User: What chemical problem does a binder face at this site on the small MutS-related domain-containing protein from unclassified Candidatus Tokpelaia? I am starting from a 76-residue minibinder.

Target: MVRPFLKHANDLDSYRLNVFDQSLYRKIADGNFHIEARIDLHGLIQEEAHSVLLHFLDVASYSGLRYALVITGKGKGILRRVVPLWLRTYKFRCYINAFKVADRRHGGTGALYIKLRHLQN

Starting binder: EDVEDLLEKLKEKIEEILNSPRLKGNRSKKIRAALLGGIKWLKEAKKAGISDEIFRRVLKSFLELIERVLKRIKKQ

In silico complex, binder last:
């Protein structure tokens, strides 16, 4: 799927990552149910995880969901380190307003909270 | 519940989204394209030899996502 409005790949300021609101992520962690989508990537190879995460966020963003949880896995797995790097790339920035390592209750360093962008049209 | 049952449920829910009278215009096209891309990925991953355990977990993640999308569309 071709991403709409990526006419200017160098226009990274239009898709700048923002600071994740700390009070909001505490509410998510306390079970206030703002997490609307969840995907667990552990066990996937990097190519698979990268592609499926793009499709997952594409659906979630265009559908107007606001918050997602991405589980990368604990321990020495490579996804824990590379997924945050992927989220900073331009391919993901059009879907993502902000992200942060999850609280221990939701997986800690093995998971990420994501605040989704709303994609219009 | 096995892979085929999960795939059938996923297809049914996706069709329900796509047939919703509340889903109109360019938004419908974008959501349709996104859903079809996800399905294509699932089919390609299965052919590439992803384990049934991992594949089932990914399918359940998409099914949960699709059910949330349906609830949101019907709420509007």
């Amino acid at each position: 799927m071709v991403r709409p409005f990526l006419k200017h790949a160098n226009d990274l300021d239009s898709y700048r990552l923002n600071v994740f609101d700390q009070s909001l992520y505490r509410k998510i962690a306390d079970g206030n149910f703002h997490i609307e989508a969840r995907i667990d990537l552990h066990g996937l190879i990097q190519e698979e995880a990268h592609s499926v995460l793009l499709h997952f966020l594409d659906v979630a963003s265009y559908s107007g969901l606001r918050y997602a949880l991405v589980i990368t896995g604990k321990g020495k797995g490579i996804l824990r380190r590379v997924v945050p790097l992927w989220l900073r790339t331009y391919k993901f920035r059009c879907y993502i307003n902000a992200f942060k390592v999850a609280d221990r209750r939701h997986g800690g360093t093995g998971a990420l909270y994501i605040k989704l962008r709303h994609l219009q049209n | 519940e096995d892979v085929e049952d999960l795939l059938e449920k996923l297809k049914e829910k996706i069709e329900e989204i796509l047939n919703s009278p509340r889903l109109k215009g360019n938004r419908s096209k974008k959501i349709r394209a996104a859903l079809l891309g996800g399905i294509k990925w699932l089919k390609e991953a299965k052919k590439a030899g992803i384990s049934d355990e991992i594949f089932r977990r990914v399918l359940k993640s998409f099914l949960e996502l699709i059910e949330r999308v349906l609830k949101r569309i019907k709420k509007q």

Model: It must cover hydrophobic side chains along a helix and a neighbouring strand and loop, while accommodating the charges around them. Every structure and outcome here is predicted, with no binding measurements involved.

The binder's second and third helices lie against the site. Its Trp41, Phe62 and Leu65 cover a stretch including target Val52, His55, Phe56 and Val59, while its Arg57 pairs with target Asp40. Each variant is compared with its parent, the best design so far.

User: Quick check on Ile54Leu in the binder: gain, loss or wash?

Model: A predicted gain, so this becomes the parent. Both side chains rest against target Gly43 and Leu44, but leucine's different branching may fit that loop better. Binder Ile50 also reaches target Glu48, and binder Arg57 adds a hydrogen bond to target His42.

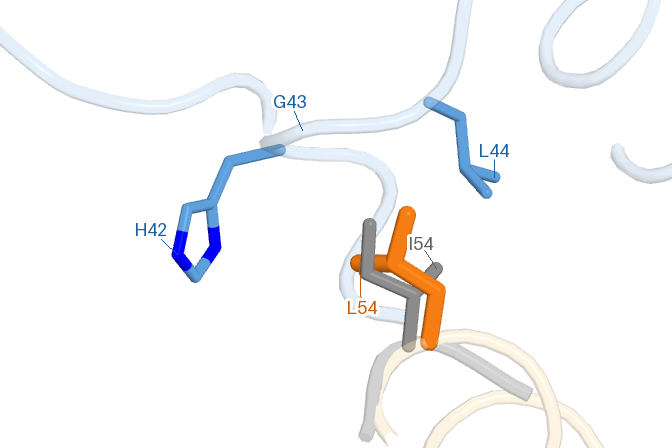
Ile54Leu beside target His42, Gly43 and Leu44, with the old side chain gray, the new one orange and target residues blue. Each close-up shows one of several predicted models, with close polar atoms joined by dashes; some don't hold up in repeat predictions, and the text doesn't count them.

User: Should Phe62Val bind worse than the parent?

Model: Yes, it is predicted to be worse and is dropped. Phenylalanine reaches from the third helix to target Val52, His55 and Phe56, whereas valine makes no lasting contact. The shorter side chain probably leaves this hydrophobic patch poorly covered.

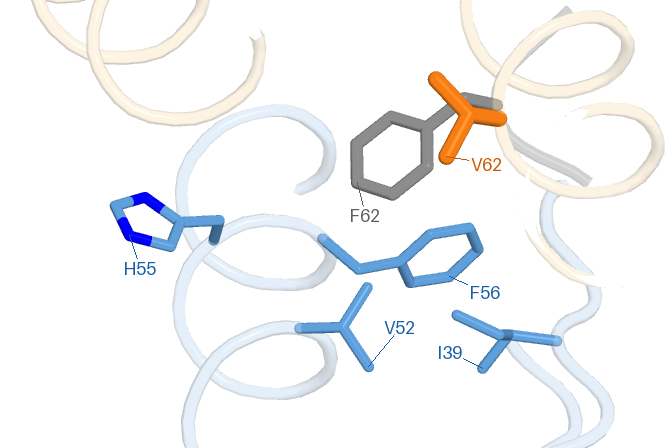
Phe62Val with target Ile39, Val52, His55 and Phe56.

User: What is the expected outcome of Ile31Val + Arg57Thr?

Model: Likely comparable, so the parent stays. Val31 keeps target Tyr62 but loses Ser63. Thr57 still touches target Asp40, without arginine's salt bridge or hydrogen bonds to Asp40 and His42. Binder Ser61 gains a hydrogen bond to the Asp40 backbone, which may compensate.

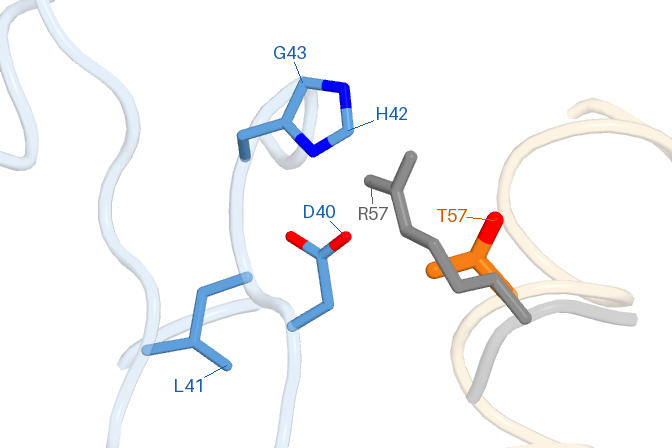
Arg57Thr with target Asp40, Leu41, His42 and Gly43.

User: Rate Ala33Arg + Trp41Phe as positive, negative or null for affinity.

Model: Positive in the prediction, and both are carried forward. Neither residue at binder position 33 holds a contact. Phe41 retains target Ser51, Val52 and His55, giving up Glu48 and tryptophan's hydrogen bond to Ser51. Binder Val58 gains target Val52, while binder Phe62 loses it and binder Leu35 loses target Val59. The smaller ring may let the helices settle better, but neither substitution can take the credit alone.

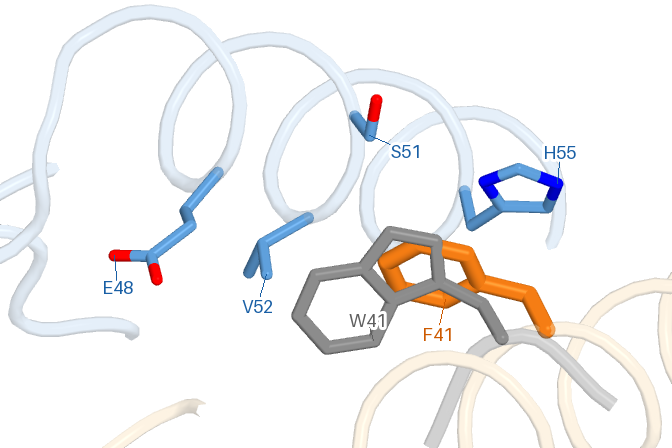
Trp41Phe with target Glu48, Ser51, Val52 and His55.

User: Is Gly38Ser + Arg57Ser worth making?

Model: Not for binding; no change is expected, and the parent stays. Ser38 grazes target His55, as glycine does, and also Val59. Ser57 only brushes target Asp40, losing the salt bridge and backbone hydrogen bonds. Binder Leu35 and Val58 gain target Val59 and Leu44, respectively. Arginine's polar network again looks dispensable, perhaps because water competes for these partners.

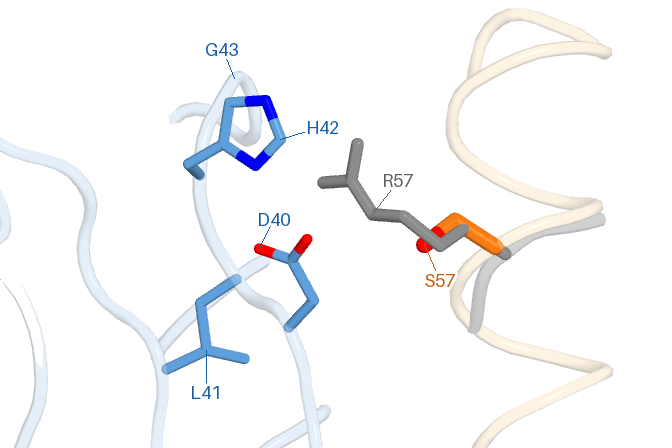
Arg57Ser with target Asp40, Leu41, His42 and Gly43.

User: Will Ile50Phe + Val58Ile engage the target more strongly?

Model: No, about as strongly in the prediction, so neither is kept. In the binder's loop, Phe50 adds target Leu44 and Val52 to its Glu48 contact. Ile58 extends from target Val52 to Ile39 and Leu44, while binder Arg57 loses its salt bridge. The larger hydrophobic groups fit, with no evident net benefit.

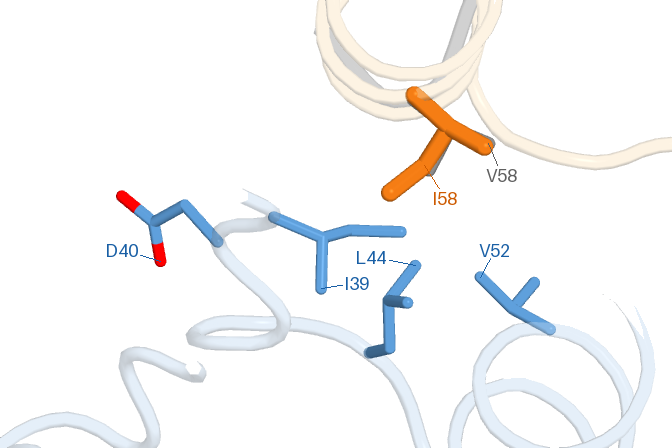
Val58Ile with target Ile39, Asp40, Leu44 and Val52.

User: Leu54Tyr + Val58Thr: gain, loss or wash?

Model: A large predicted loss, and the pair is discarded. Tyr54 still meets target Gly43 and Leu44, and Thr58 still meets target Val52. Binder Arg72 loses its hydrogen bond to the target Ser63 backbone, but contacts alone hardly explain the drop. Tyrosine may crowd the loop, or threonine's hydroxyl may be costly to bury; the pair cannot separate these possibilities.

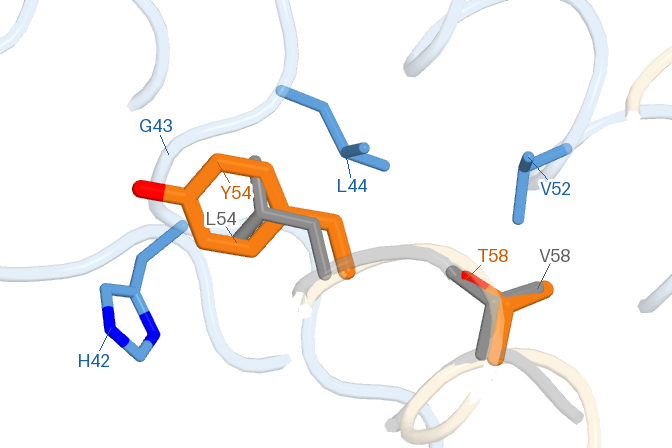
Leu54Tyr + Val58Thr with target His42, Gly43, Leu44 and Val52.

User: In deciding what to keep, should I expect Arg57Lys + Arg72Lys to bind worse?

Model: No, it is predicted to match the parent, which stays. Lys57 preserves the salt bridge to target Asp40 and the hydrogen bond to the His42 backbone. Lys72 still lies against target Gly64 but loses arginine's backbone hydrogen bonds to Ser63 and Gly64. Arginine's richer hydrogen bonding appears unnecessary here.

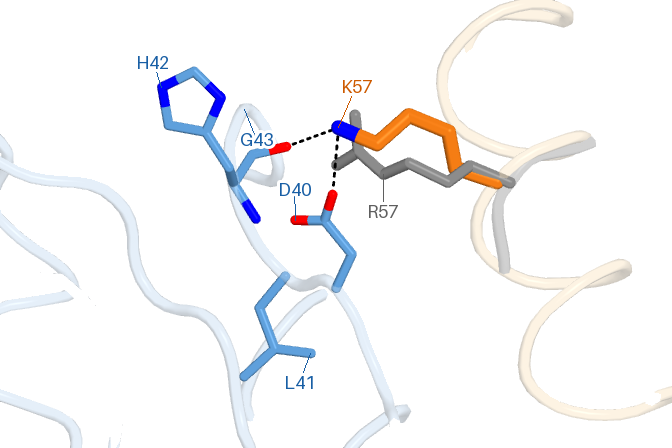
Arg57Lys with target Asp40, Leu41, His42 and Gly43.

User: Give the expected outcome of Arg68Glu + Ile73Val.

Model: Likely comparable, so neither is adopted. Glu68 keeps target Leu65 but brings a negative charge near target Glu36, which arginine lies against. Binder Arg72 forms a salt bridge with Glu36, possibly offsetting the repulsion, and releases the target Ser63 backbone. Position 73 stays off the interface either way.

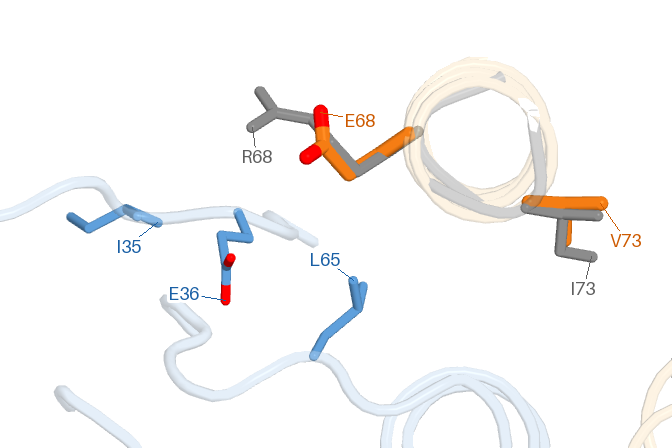
Arg68Glu + Ile73Val with target Ile35, Glu36 and Leu65.

User: Is Lys30Asp + Ala45Leu positive, negative or null?

Model: Positive, most likely, and this becomes the parent. Asp30 touches target Tyr62 just as lysine does. Leu45 reaches target Glu48, which alanine does not. Binder Arg33 now forms a salt bridge with target Asp58, and binder Val58 gains target Leu44, although binder Arg57 loses a backbone hydrogen bond to target Asp40. Wider coverage and charge pairing could both contribute, but neither substitution is isolated.

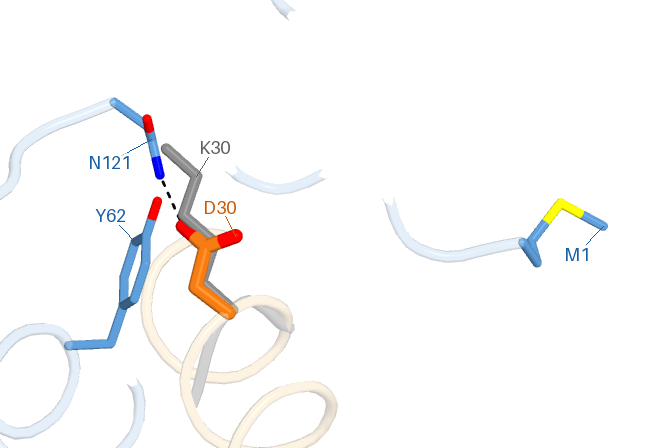
Lys30Asp with target Met1, Tyr62 and Asn121.

User: What about Leu54Met + Ile66Asp? Worth it?

Model: No binding change is expected, so the parent remains. Flexible, nonpolar Met54 keeps leucine's contacts with target Gly43 and Leu44. Asp66, like isoleucine, only skims target Val59, which may explain why a charge is tolerated. Binder Arg72 loses its hydrogen bond to target Ser63 here too, so that loss alone is unlikely to explain the earlier large drop.

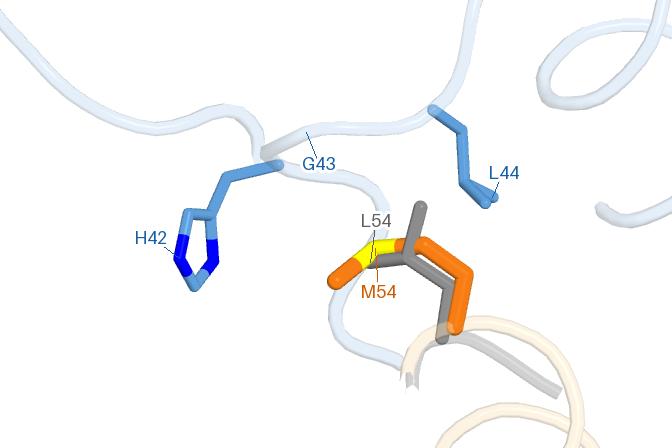
Leu54Met with target His42, Gly43 and Leu44.

User: Will Ala34Glu + Leu35Tyr strengthen the interaction?

Model: No, predicted strength is about the same, and the pair is set aside. Glu34 trades target Val59 for Met1 and Tyr62, hydrogen bonding to the Met1 backbone, but places its charge beside target Asp58. Tyr35 contacts target Val59 more fully than leucine and hydrogen bonds to Ser63. Binder Arg33 loses its salt bridge and meets target Met1 instead, while binder Val58 and Val69 lose contacts. Gains and losses plausibly cancel.

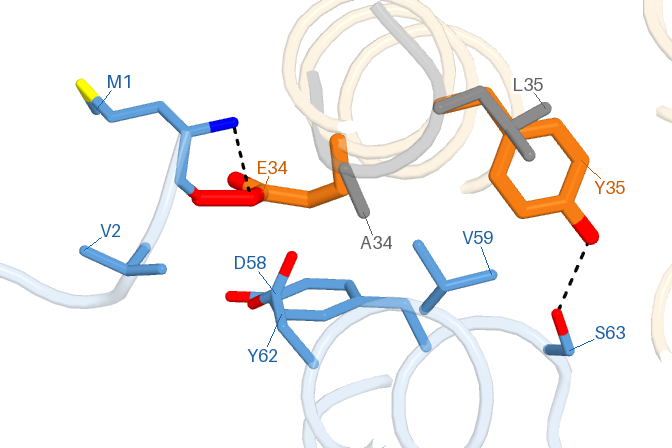
Ala34Glu + Leu35Tyr with target Met1, Asp58, Val59, Tyr62 and Ser63.

User: Quick check on Asp30Lys + Ser61Gln: gain, loss or wash?

Model: A predicted wash, leaving the parent in place. Lys30 retains target Tyr62. Gln61 keeps serine's contact with target Ile39 and extends to Asp40, hydrogen bonding to its backbone. Position 30 seems to accept either charge, though glutamine could be masking a cost.

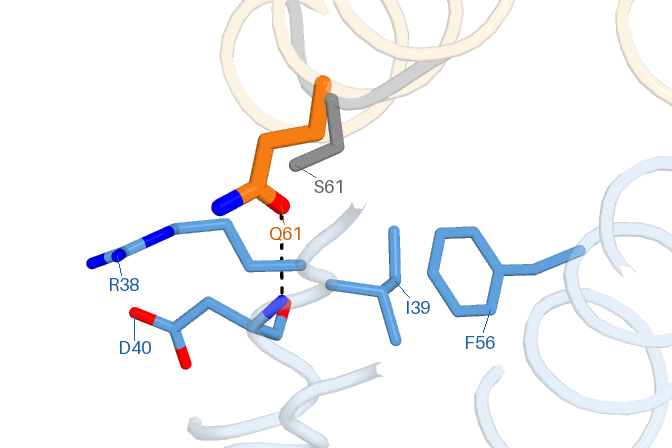
Ser61Gln with target Arg38, Ile39, Asp40 and Phe56.

User: Should Ile31Leu bind worse than the parent?

Model: No, about the same is predicted, so isoleucine stays. Both isomers rest against target Ser63, and this edge of the site seems indifferent to their branching.

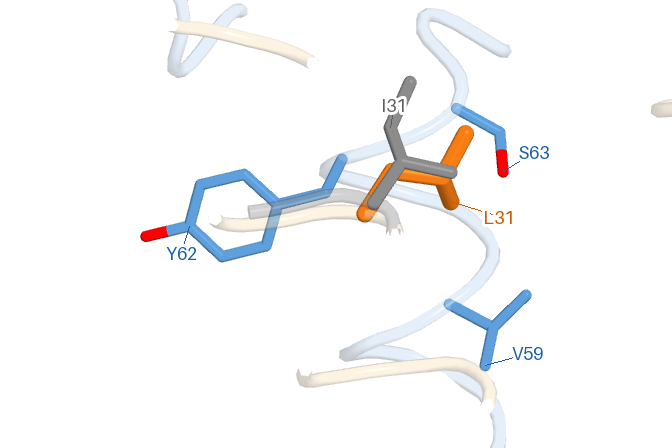
Ile31Leu with target Val59, Tyr62 and Ser63.

User: What outcome is expected for Asp30Leu + Ile66Thr?

Model: Likely severely impaired, and it is discarded. The binder adopts a different pose, with Leu30 losing target Tyr62 and Thr66 grazing target Ile39 instead of Val59. Since position 66 tolerates aspartate in another variant, removing the charged side chain at 30 is a plausible cause, but that remains an inference from paired substitutions.

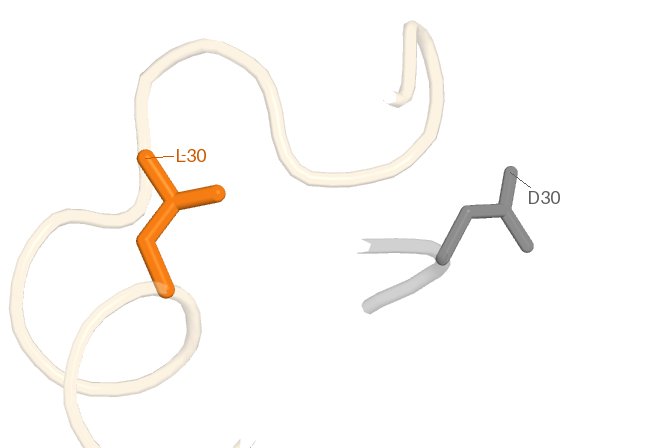
Asp30Leu with the old binder laid onto the new pose, and no target residue near enough to draw.

User: Rate Arg68Gln + Arg72Lys for affinity.

Model: Null, most likely, so the parent stays. Gln68 only brushes target His34, Glu36 and Leu65, where arginine lies against the latter two. Lys72 keeps the hydrogen bond to the target Gly64 backbone, loses the one to Ser63 and touches Leu65. This end of the third helix appears to accept varied polar side chains.

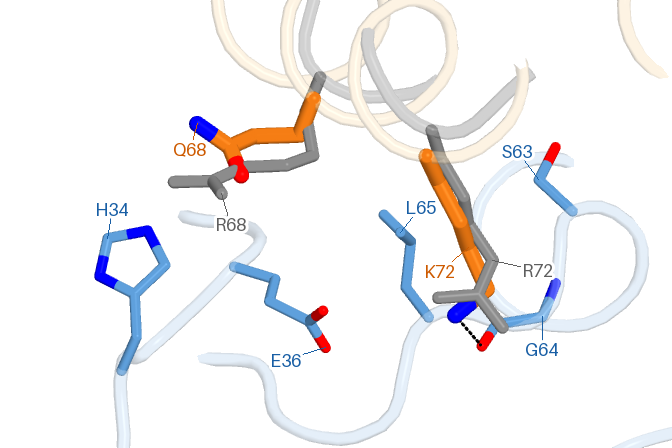
Arg68Gln + Arg72Lys with target His34, Glu36, Ser63, Gly64 and Leu65.

User: Would Phe41Tyr + Arg68Lys be worth it?

Model: Not for binding, as no change is predicted, and neither is kept. Tyr41 covers target Ser51, Val52 and His55 like phenylalanine, its hydroxyl adding no hydrogen bond to the target. Lys68 exchanges arginine's packing against target Glu36 and Leu65 for a hydrogen bond to the Glu36 backbone.

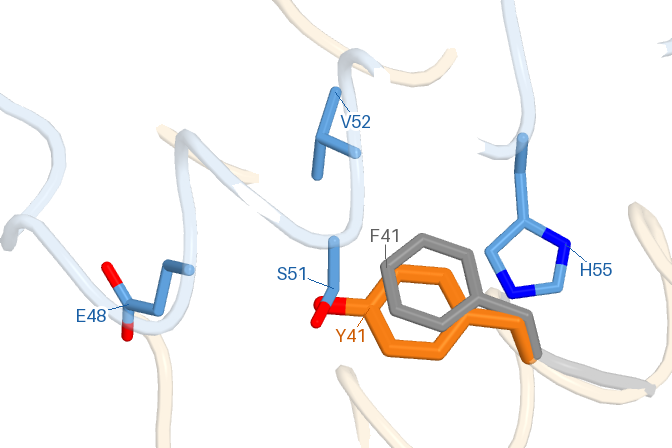
Phe41Tyr with target Glu48, Ser51, Val52 and His55.

User: Which design comes out best overall?

Model: The one carrying Lys30Asp + Ala33Arg + Trp41Phe + Ala45Leu + Ile54Leu. It is predicted to bind far better than the start, with a confidently modelled interface.

Final binder: EDVEDLLEKLKEKIEEILNSPRLKGNRSKDIRRALLGGIKFLKELKKAGISDELFRRVLKSFLELIERVLKRIKKQ

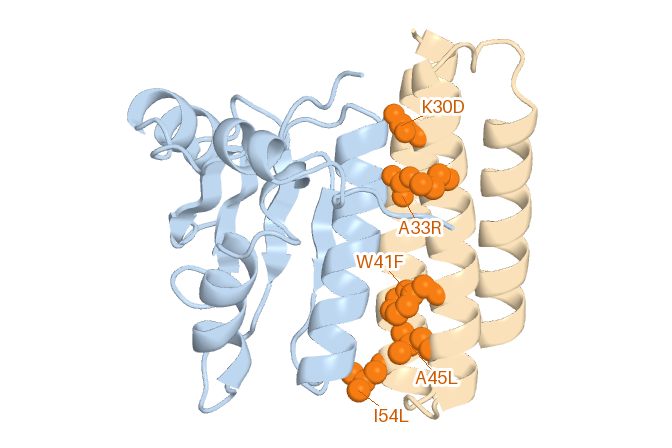
The final complex, with the target pale blue, the binder pale orange and side chains that differ from the start as orange spheres.

User: So what does this target want from a binder?

Model: The predictions favor a well-fitted hydrophobic centre: a large aromatic at binder position 62 against target His55 and Phe56, phenylalanine or tyrosine at 41 over target Val52 and His55, leucine or methionine at 54 against the target Gly43 and Leu44 loop, and valine or isoleucine at 58. Binder Leu65 covers target Phe56, Val59 and Ala60, though its importance is untested.

At the rim, they favor binder Leu45 near target Glu48, binder Arg33 near target Asp58 and a charged residue at binder position 30, though this evidence comes from paired substitutions. Binder positions 57, 68 and 72 accept several polar side chains, and extra hydrogen bonds alone are no reliable route to a predicted gain. The changes to avoid are shrinking binder Phe62 to valine and the combinations Leu54Tyr + Val58Thr and Asp30Leu + Ile66Thr.